Client: An aspartate on a loop stands out in this acidic site, with the antibody's heavy chain gathered around it. The target is a START-like domain-containing protein from Porphyromonas, possibly a single domain of it: MKKEKYHLEYVFDRVSQDSLWRKLSTEDGLVEWFADGVMIEGDRIHFCWSDEDCSSATISEVRSGEAIRFDWEDDPGTYMEFCIHTTELTGSRSLEITDFAESVERMIAIGLWDKQIDRLKHSLGVQH

The starting Fv is: VH: EVKLVESGGDLVKPGGSLKLSCAASGFTFSSYIMSWVRQTPDKRLEWVATIDSKNGKTYYPDSVKGRFTISRDNAKNTLYLQIDSLKSEDTAIYFCARNWGPFAMAYWGQGTSVTVSS VL: DIVMTQSPATLSVTPGDRVSLSCRASQTISQTLHWYQQKSHESPRLLIKFISKLESGIPSRFSGSGSGSDFTLSINSVEPEDVGVYYCQNTRFFRSTFGGGTKLEIK

A model of the two together, with the target as the first chain:
Amino acid sequence: MKKEKYHLEYVFDRVSQDSLWRKLSTEDGLVEWFADGVMIEGDRIHFCWSDEDCSSATISEVRSGEAIRFDWEDDPGTYMEFCIHTTELTGSRSLEITDFAESVERMIAIGLWDKQIDRLKHSLGVQH
Amino acid sequence: EVKLVESGGDLVKPGGSLKLSCAASGFTFSSYIMSWVRQTPDKRLEWVATIDSKNGKTYYPDSVKGRFTISRDNAKNTLYLQIDSLKSEDTAIYFCARNWGPFAMAYWGQGTSVTVSS
Amino acid sequence: DIVMTQSPATLSVTPGDRVSLSCRASQTISQTLHWYQQKSHESPRLLIKFISKLESGIPSRFSGSGSGSDFTLSINSVEPEDVGVYYCQNTRFFRSTFGGGTKLEIK
């Protein structure tokens, strides 16, 4: 089945750009919400959610404080991307997530993202 | 009930070769990253090889790269370590281990003894 | 490679003592620090992964802490069965390195 790109956006009120960026781009940050084990090796990153449930990616784009992209090694042509958007006048921040899923699995994938973003918000001390 | 049983350790001369085996049972072998770790006579532990479960990529420390080859046969639930150009410093007990991802070694076998002596 | 240095080399204690075993990395590492116990004539046993996550079946008297380059394994009330050698391990960068071990013995 063909995986299709989709986008999600989550609002982060009263969160500094540096705090959010650290959670998206570092081993210590990602391990607090995204995965149980995280290891960065040069331009490669490894995520594990259990002893046998792991995925590896190449970090293909980094714009410090703004965006980071992970190209999945086990599923060429697919990737995960985090982009931070900030409204200059209000300082309001949002996280745009780009990901891929088969159309029949997309609602499950979105539900998983909702749970993971709740964990991210808790790790940042943000309500909701 | 996870069980790892190493075999193939022997007394060998420098420059020789040896192939170690590790028979796995009690889990879905093909799903797990596997490693070899050796313990030298001074009781130091040294990681010597890891093989990924999904893509078969292999990893070695510089001290053994080019001489050691890790491989797996998922149909036989068996992990292998080929050791070539044996040196006296390769004398050790060799343990097979089942990893927790690419990180810790969560389960260990009992080990097989390799002695390199002229 | 990252060098892991353990101290003390040997620790002699009385049952019931609270003890701490030190592990220091030659450079800052993230969460990829694990602890093993090896009893006489046995294979190593994973105690703690990722600094502080206790493995299933390991007694709660064991705990781990630390960050950066300095890590500690603690036993809050040593029991005679805890005799053995304790190793720390770094797994950062797919380049696993072990400390030299701390031997724990009973007086």

Consultant: All structures and binding effects here are computed, not measured, and rest on how a structure prediction model judges the interface. H: and L: mark the binder's heavy and light chains, each numbered sequentially; target residues, like that aspartate, Asp51, have no prefix. Each round mutates the parent, the best design so far.

Client: Does H:F103I/L:T91L gain or lose affinity?

Consultant: It is predicted to lose a great deal. In the parent, H:Phe103 of CDR-H3 rests against Gly37, Val38, Met39 and Cys48, while L:Thr91 of CDR-L3 grazes Met39. The variant cannot be placed reliably, so its contacts are unknown. Isoleucine may replace a flat ring poorly, but either mutation could be responsible.

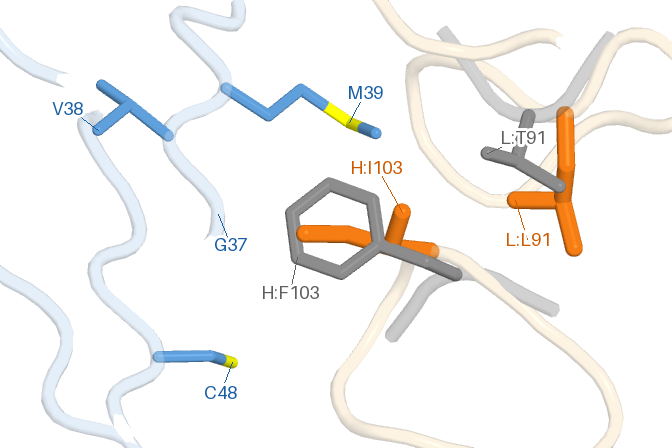
H:F103I/L:T91L, old side chains gray and new ones orange, with target Gly37, Val38, Met39 and Cys48 in blue. Only one of the repeated predictions is pictured each time, with dashes for its possible hydrogen bonds; a bond that most other predictions lack is treated as absent in the text.

Client: Does H:K57V/H:F103Y make this a weaker binder?

Consultant: Yes, weaker in the prediction. H:Val57 removes a CDR-H2 positive charge near Arg44, which looks harmless. H:Tyr103 keeps most of the ring's packing and hydrogen-bonds to the backbone of Val38 and Met39. Burying its hydroxyl may cost more than those bonds repay, though neither mutation is isolated.

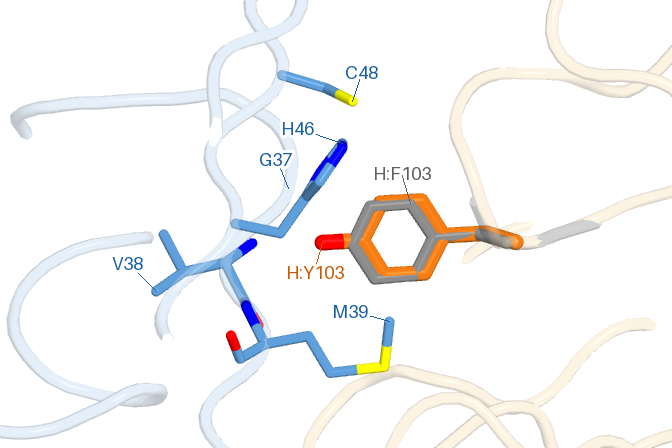
H:F103Y beside Gly37, Val38, Met39, His46 and Cys48.

Client: How would you describe the impact of H:A106R?

Consultant: Negligible, by prediction, so the starting design remains the parent. H:Ala106 in CDR-H3 has no lasting contact, whereas arginine reaches Asp51 to form a salt bridge. Meanwhile L:Ser30 loses its hydrogen bond to Glu27, possibly offsetting that.

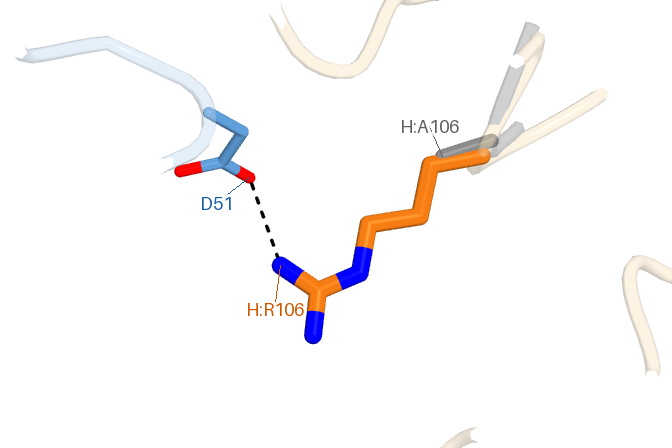
H:A106R beside Asp51.

Client: How would binding shift with H:P102F?

Consultant: It is predicted to strengthen, and this becomes the parent. H:Pro102 in CDR-H3 lies against Met39 and Cys48; phenylalanine instead meets His46 and adds a backbone hydrogen bond to it. Replacing proline frees a backbone NH, which may help alongside the larger ring. Elsewhere, H:Asp52 gains a salt bridge with Arg44, H:Lys54 settles against Asp74, and H:Phe103 reaches His46.

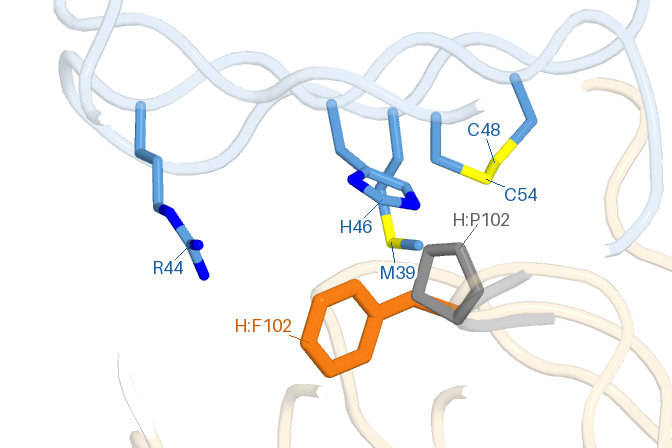
H:P102F with Met39, Arg44, His46, Cys48 and Cys54.

Client: Is affinity gained or lost with H:Y32H/H:A106R?

Consultant: Gained, as modelled, and both mutations carry forward. In CDR-H1, H:His32 keeps tyrosine's hydrogen bond to Glu52 but gives up its packing against Asp51 and Glu52. H:Arg106 lies against Asp51 and forms a salt bridge with it. Since arginine alone makes little difference on the earlier parent, the smaller histidine may give it room, but this round cannot divide the credit.

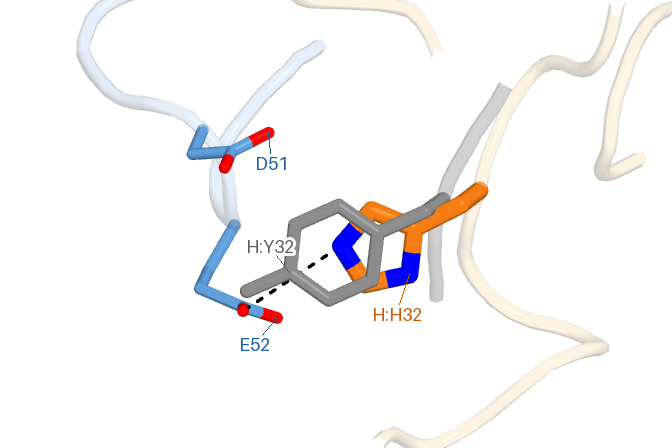
H:Y32H beside Asp51 and Glu52.

Client: Does H:H32Q/H:D52I make the binder weaker or stronger?

Consultant: Much weaker, the prediction says. H:Gln32 preserves the bond to Glu52. In CDR-H2, H:Ile52 removes a like charge near Glu73 but forfeits the Arg44 salt bridge. Hydrogen bonds from H:Asn55 to Glu73 and H:Tyr59 to Arg44 also vanish, so disruption of this polar network is a plausible cause.

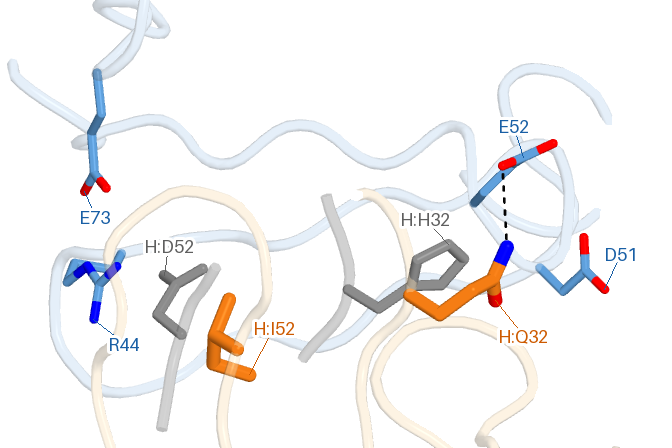
H:H32Q/H:D52I with Arg44, Asp51, Glu52 and Glu73.

Client: What is the impact of H:D52W/L:K53N?

Consultant: Strongly negative, as computed. H:Trp52 trades the Arg44 salt bridge for contact with His46, while H:Phe102 loses its backbone bond to His46 and H:Phe103 its packing there. The bulky indole may displace them. In CDR-L2, L:Asn53 loses lysine's faint contact with Asp36, which could also contribute.

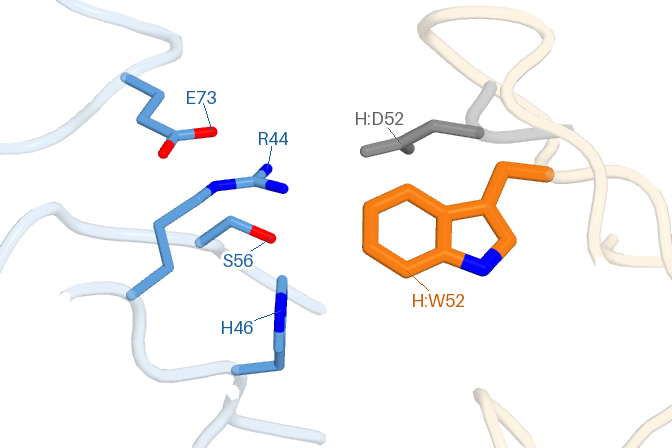
H:D52W with Arg44, His46, Ser56 and Glu73.

Client: How would binding shift if the binder took on H:Y59D?

Consultant: It is expected to weaken. H:Tyr59 in CDR-H2 hydrogen-bonds to Arg44; aspartate, despite its complementary charge, finds no stable partner and is probably too short. The links from H:Asp52 to Arg44 and H:Asn55 to Glu73 go too, suggesting that tyrosine supports its neighbours.

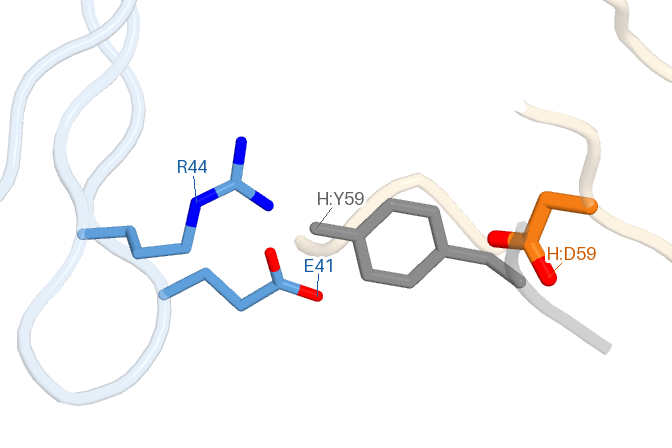
H:Y59D near Glu41 and Arg44.

Client: Does H:F102L/L:S30T lose or gain affinity against the parent?

Consultant: Neither, in the prediction, so the parent stays. H:Leu102 retains the packing and backbone bond at His46 and also touches Met39, so a ring seems optional here. In CDR-L1, L:Thr30 hydrogen-bonds to Glu27, where serine bonds to Asp28. The salt bridge from H:Asp52 disappears without an evident net cost.

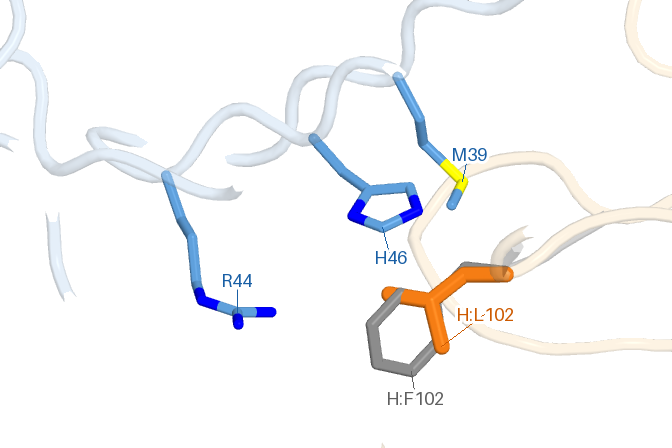
H:F102L with Met39, Arg44 and His46.

Client: Is the binder any weaker with H:Y107H/L:F94Y?

Consultant: Yes, predicted binding falls. L:Phe94 in CDR-L3 spans Met39, Glu41, Arg44 and His46; tyrosine drops Arg44. In CDR-H3, H:His107 loses tyrosine's glancing contact with Asp51, and neighbouring H:Arg106 stops packing there. Either the added hydroxyl or the altered loop might explain it.

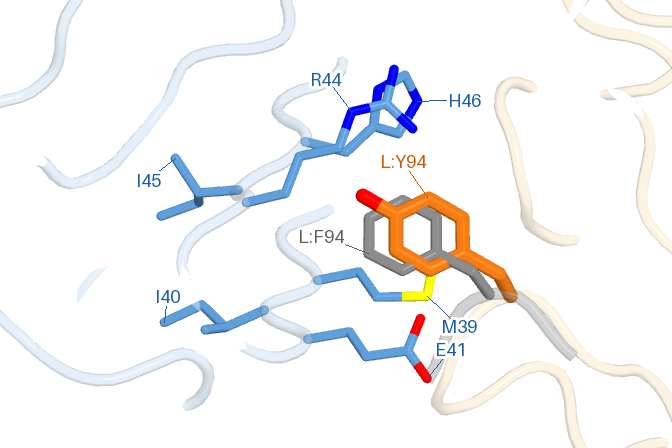
L:F94Y with Met39, Glu41, Arg44 and His46.

Client: How would you describe the effect of H:D52V/H:F102Y?

Consultant: Most likely negligible, as modelled, and neither mutation is kept. H:Val52 gives up the Arg44 salt bridge. H:Tyr102 loses the backbone bond to His46, but covers His46, Cys48 and Cys54 and hydrogen-bonds to Ser56. Those contacts may compensate; at least in this pairing, H:Asp52 is replaceable.

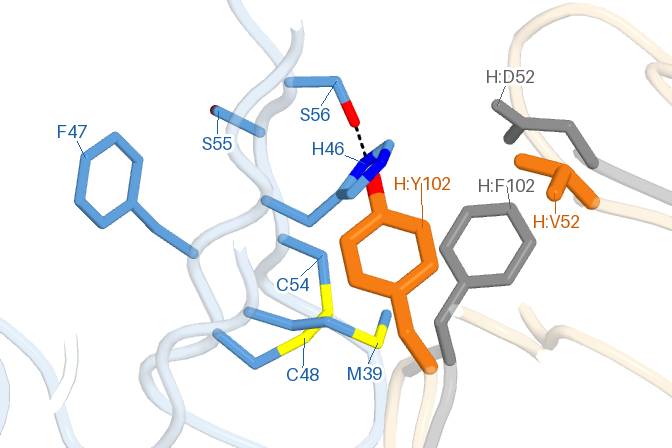
H:D52V/H:F102Y with His46, Cys48, Cys54 and Ser56.

Client: Which way would binding move with H:K54S/H:R106E?

Consultant: It is predicted to weaken. H:Lys54 in CDR-H2 forms a salt bridge with Asp74 and bonds to the Cys54 backbone; serine manages only a hydrogen bond to Asp74. H:Glu106 turns attraction to Asp51 into a meeting of like charges. Both mutations remove positive charge facing acids, so both may contribute.

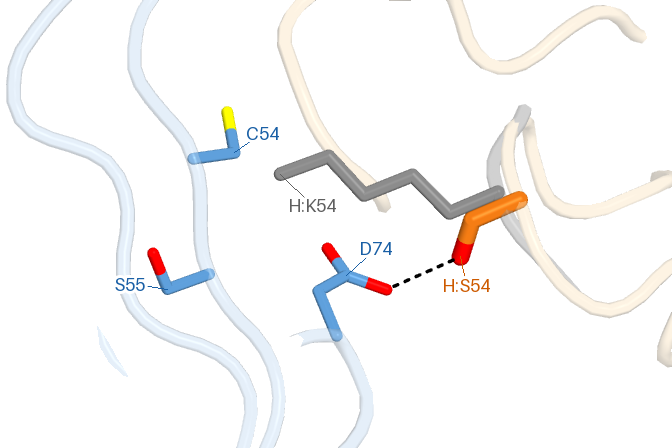
H:K54S beside Cys54, Ser55 and Asp74.

Client: Does the H:F103L variant gain or lose affinity?

Consultant: It loses heavily in the prediction. H:Phe103 covers Gly37, Val38, Met39, His46 and Cys48, whereas leucine only brushes Gly37. The salt bridge from H:Asp52 also breaks. This lone mutation suggests that hydrophobicity is insufficient: these strands seem to need a broad, flat ring.

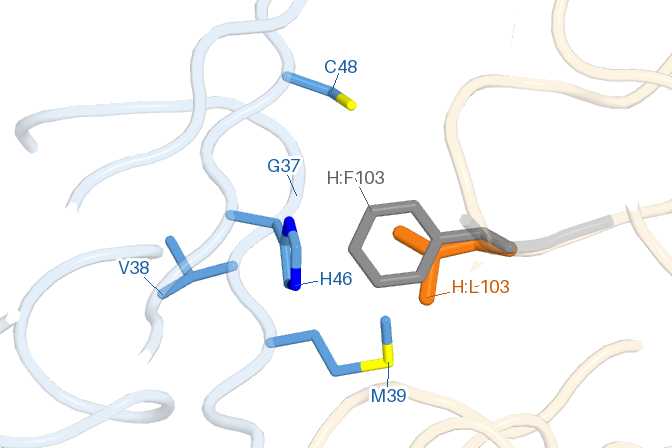
H:F103L with Gly37, Val38, Met39, His46 and Cys48.

Client: Does H:R98K make it a weaker binder?

Consultant: Yes, weaker as computed. Both side chains form a salt bridge from CDR-H3 to Asp51, so the contacts don't explain the difference. Arginine's broader charged group may offer better geometry.

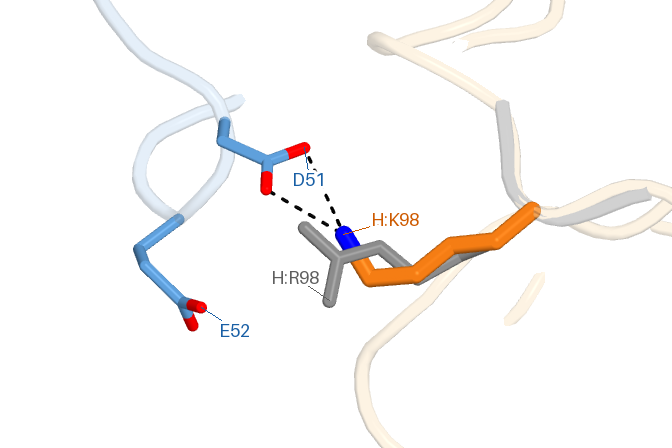
H:R98K beside Asp51 and Glu52.

Client: Which design comes out best?

Consultant: The one carrying H:Y32H/H:P102F/H:A106R, predicted to bind far better than the start, with a confidently modelled interface: VH: EVKLVESGGDLVKPGGSLKLSCAASGFTFSSHIMSWVRQTPDKRLEWVATIDSKNGKTYYPDSVKGRFTISRDNAKNTLYLQIDSLKSEDTAIYFCARNWGFFAMRYWGQGTSVTVSS VL: DIVMTQSPATLSVTPGDRVSLSCRASQTISQTLHWYQQKSHESPRLLIKFISKLESGIPSRFSGSGSGSDFTLSINSVEPEDVGVYYCQNTRFFRSTFGGGTKLEIK

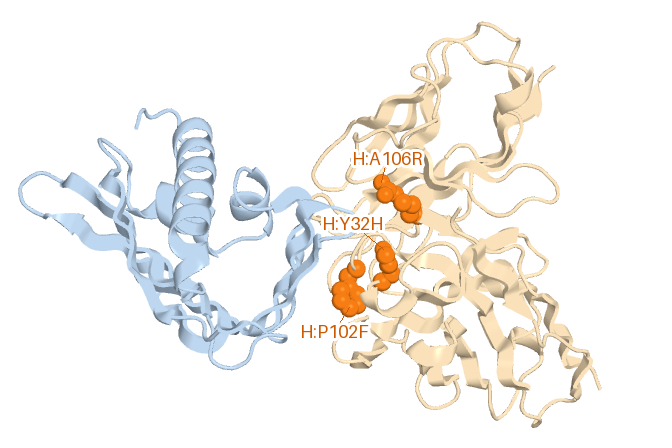
The final complex, target pale blue and binder pale orange, with side chains that differ from the start as orange spheres.

Client: What does this target want from a binder?

Consultant: The predictions favor a hydrophobic centre over the target's strands. That means H:Phe103 above all, with L:Phe94 nearby and H:Trp100 against Cys48, Ser50 and Asp51. At H:102 they prefer phenylalanine against His46 to proline; leucine and tyrosine hold level in paired mutations.

Around that centre, they favor positive charges facing acids: H:Arg98 and H:Arg106 at Asp51, accompanied by H:His32 at Glu52, and H:Lys54 at Asp74. Arg44 is well served by H:Tyr59 and H:Asp52.

They disfavor aliphatic replacements for H:Phe103, aspartate at H:59 and lysine at H:98. Less certainly, because the mutations come in pairs, they also disfavor tyrosine at H:103 or L:94, isoleucine or tryptophan at H:52, and an acid facing Asp51.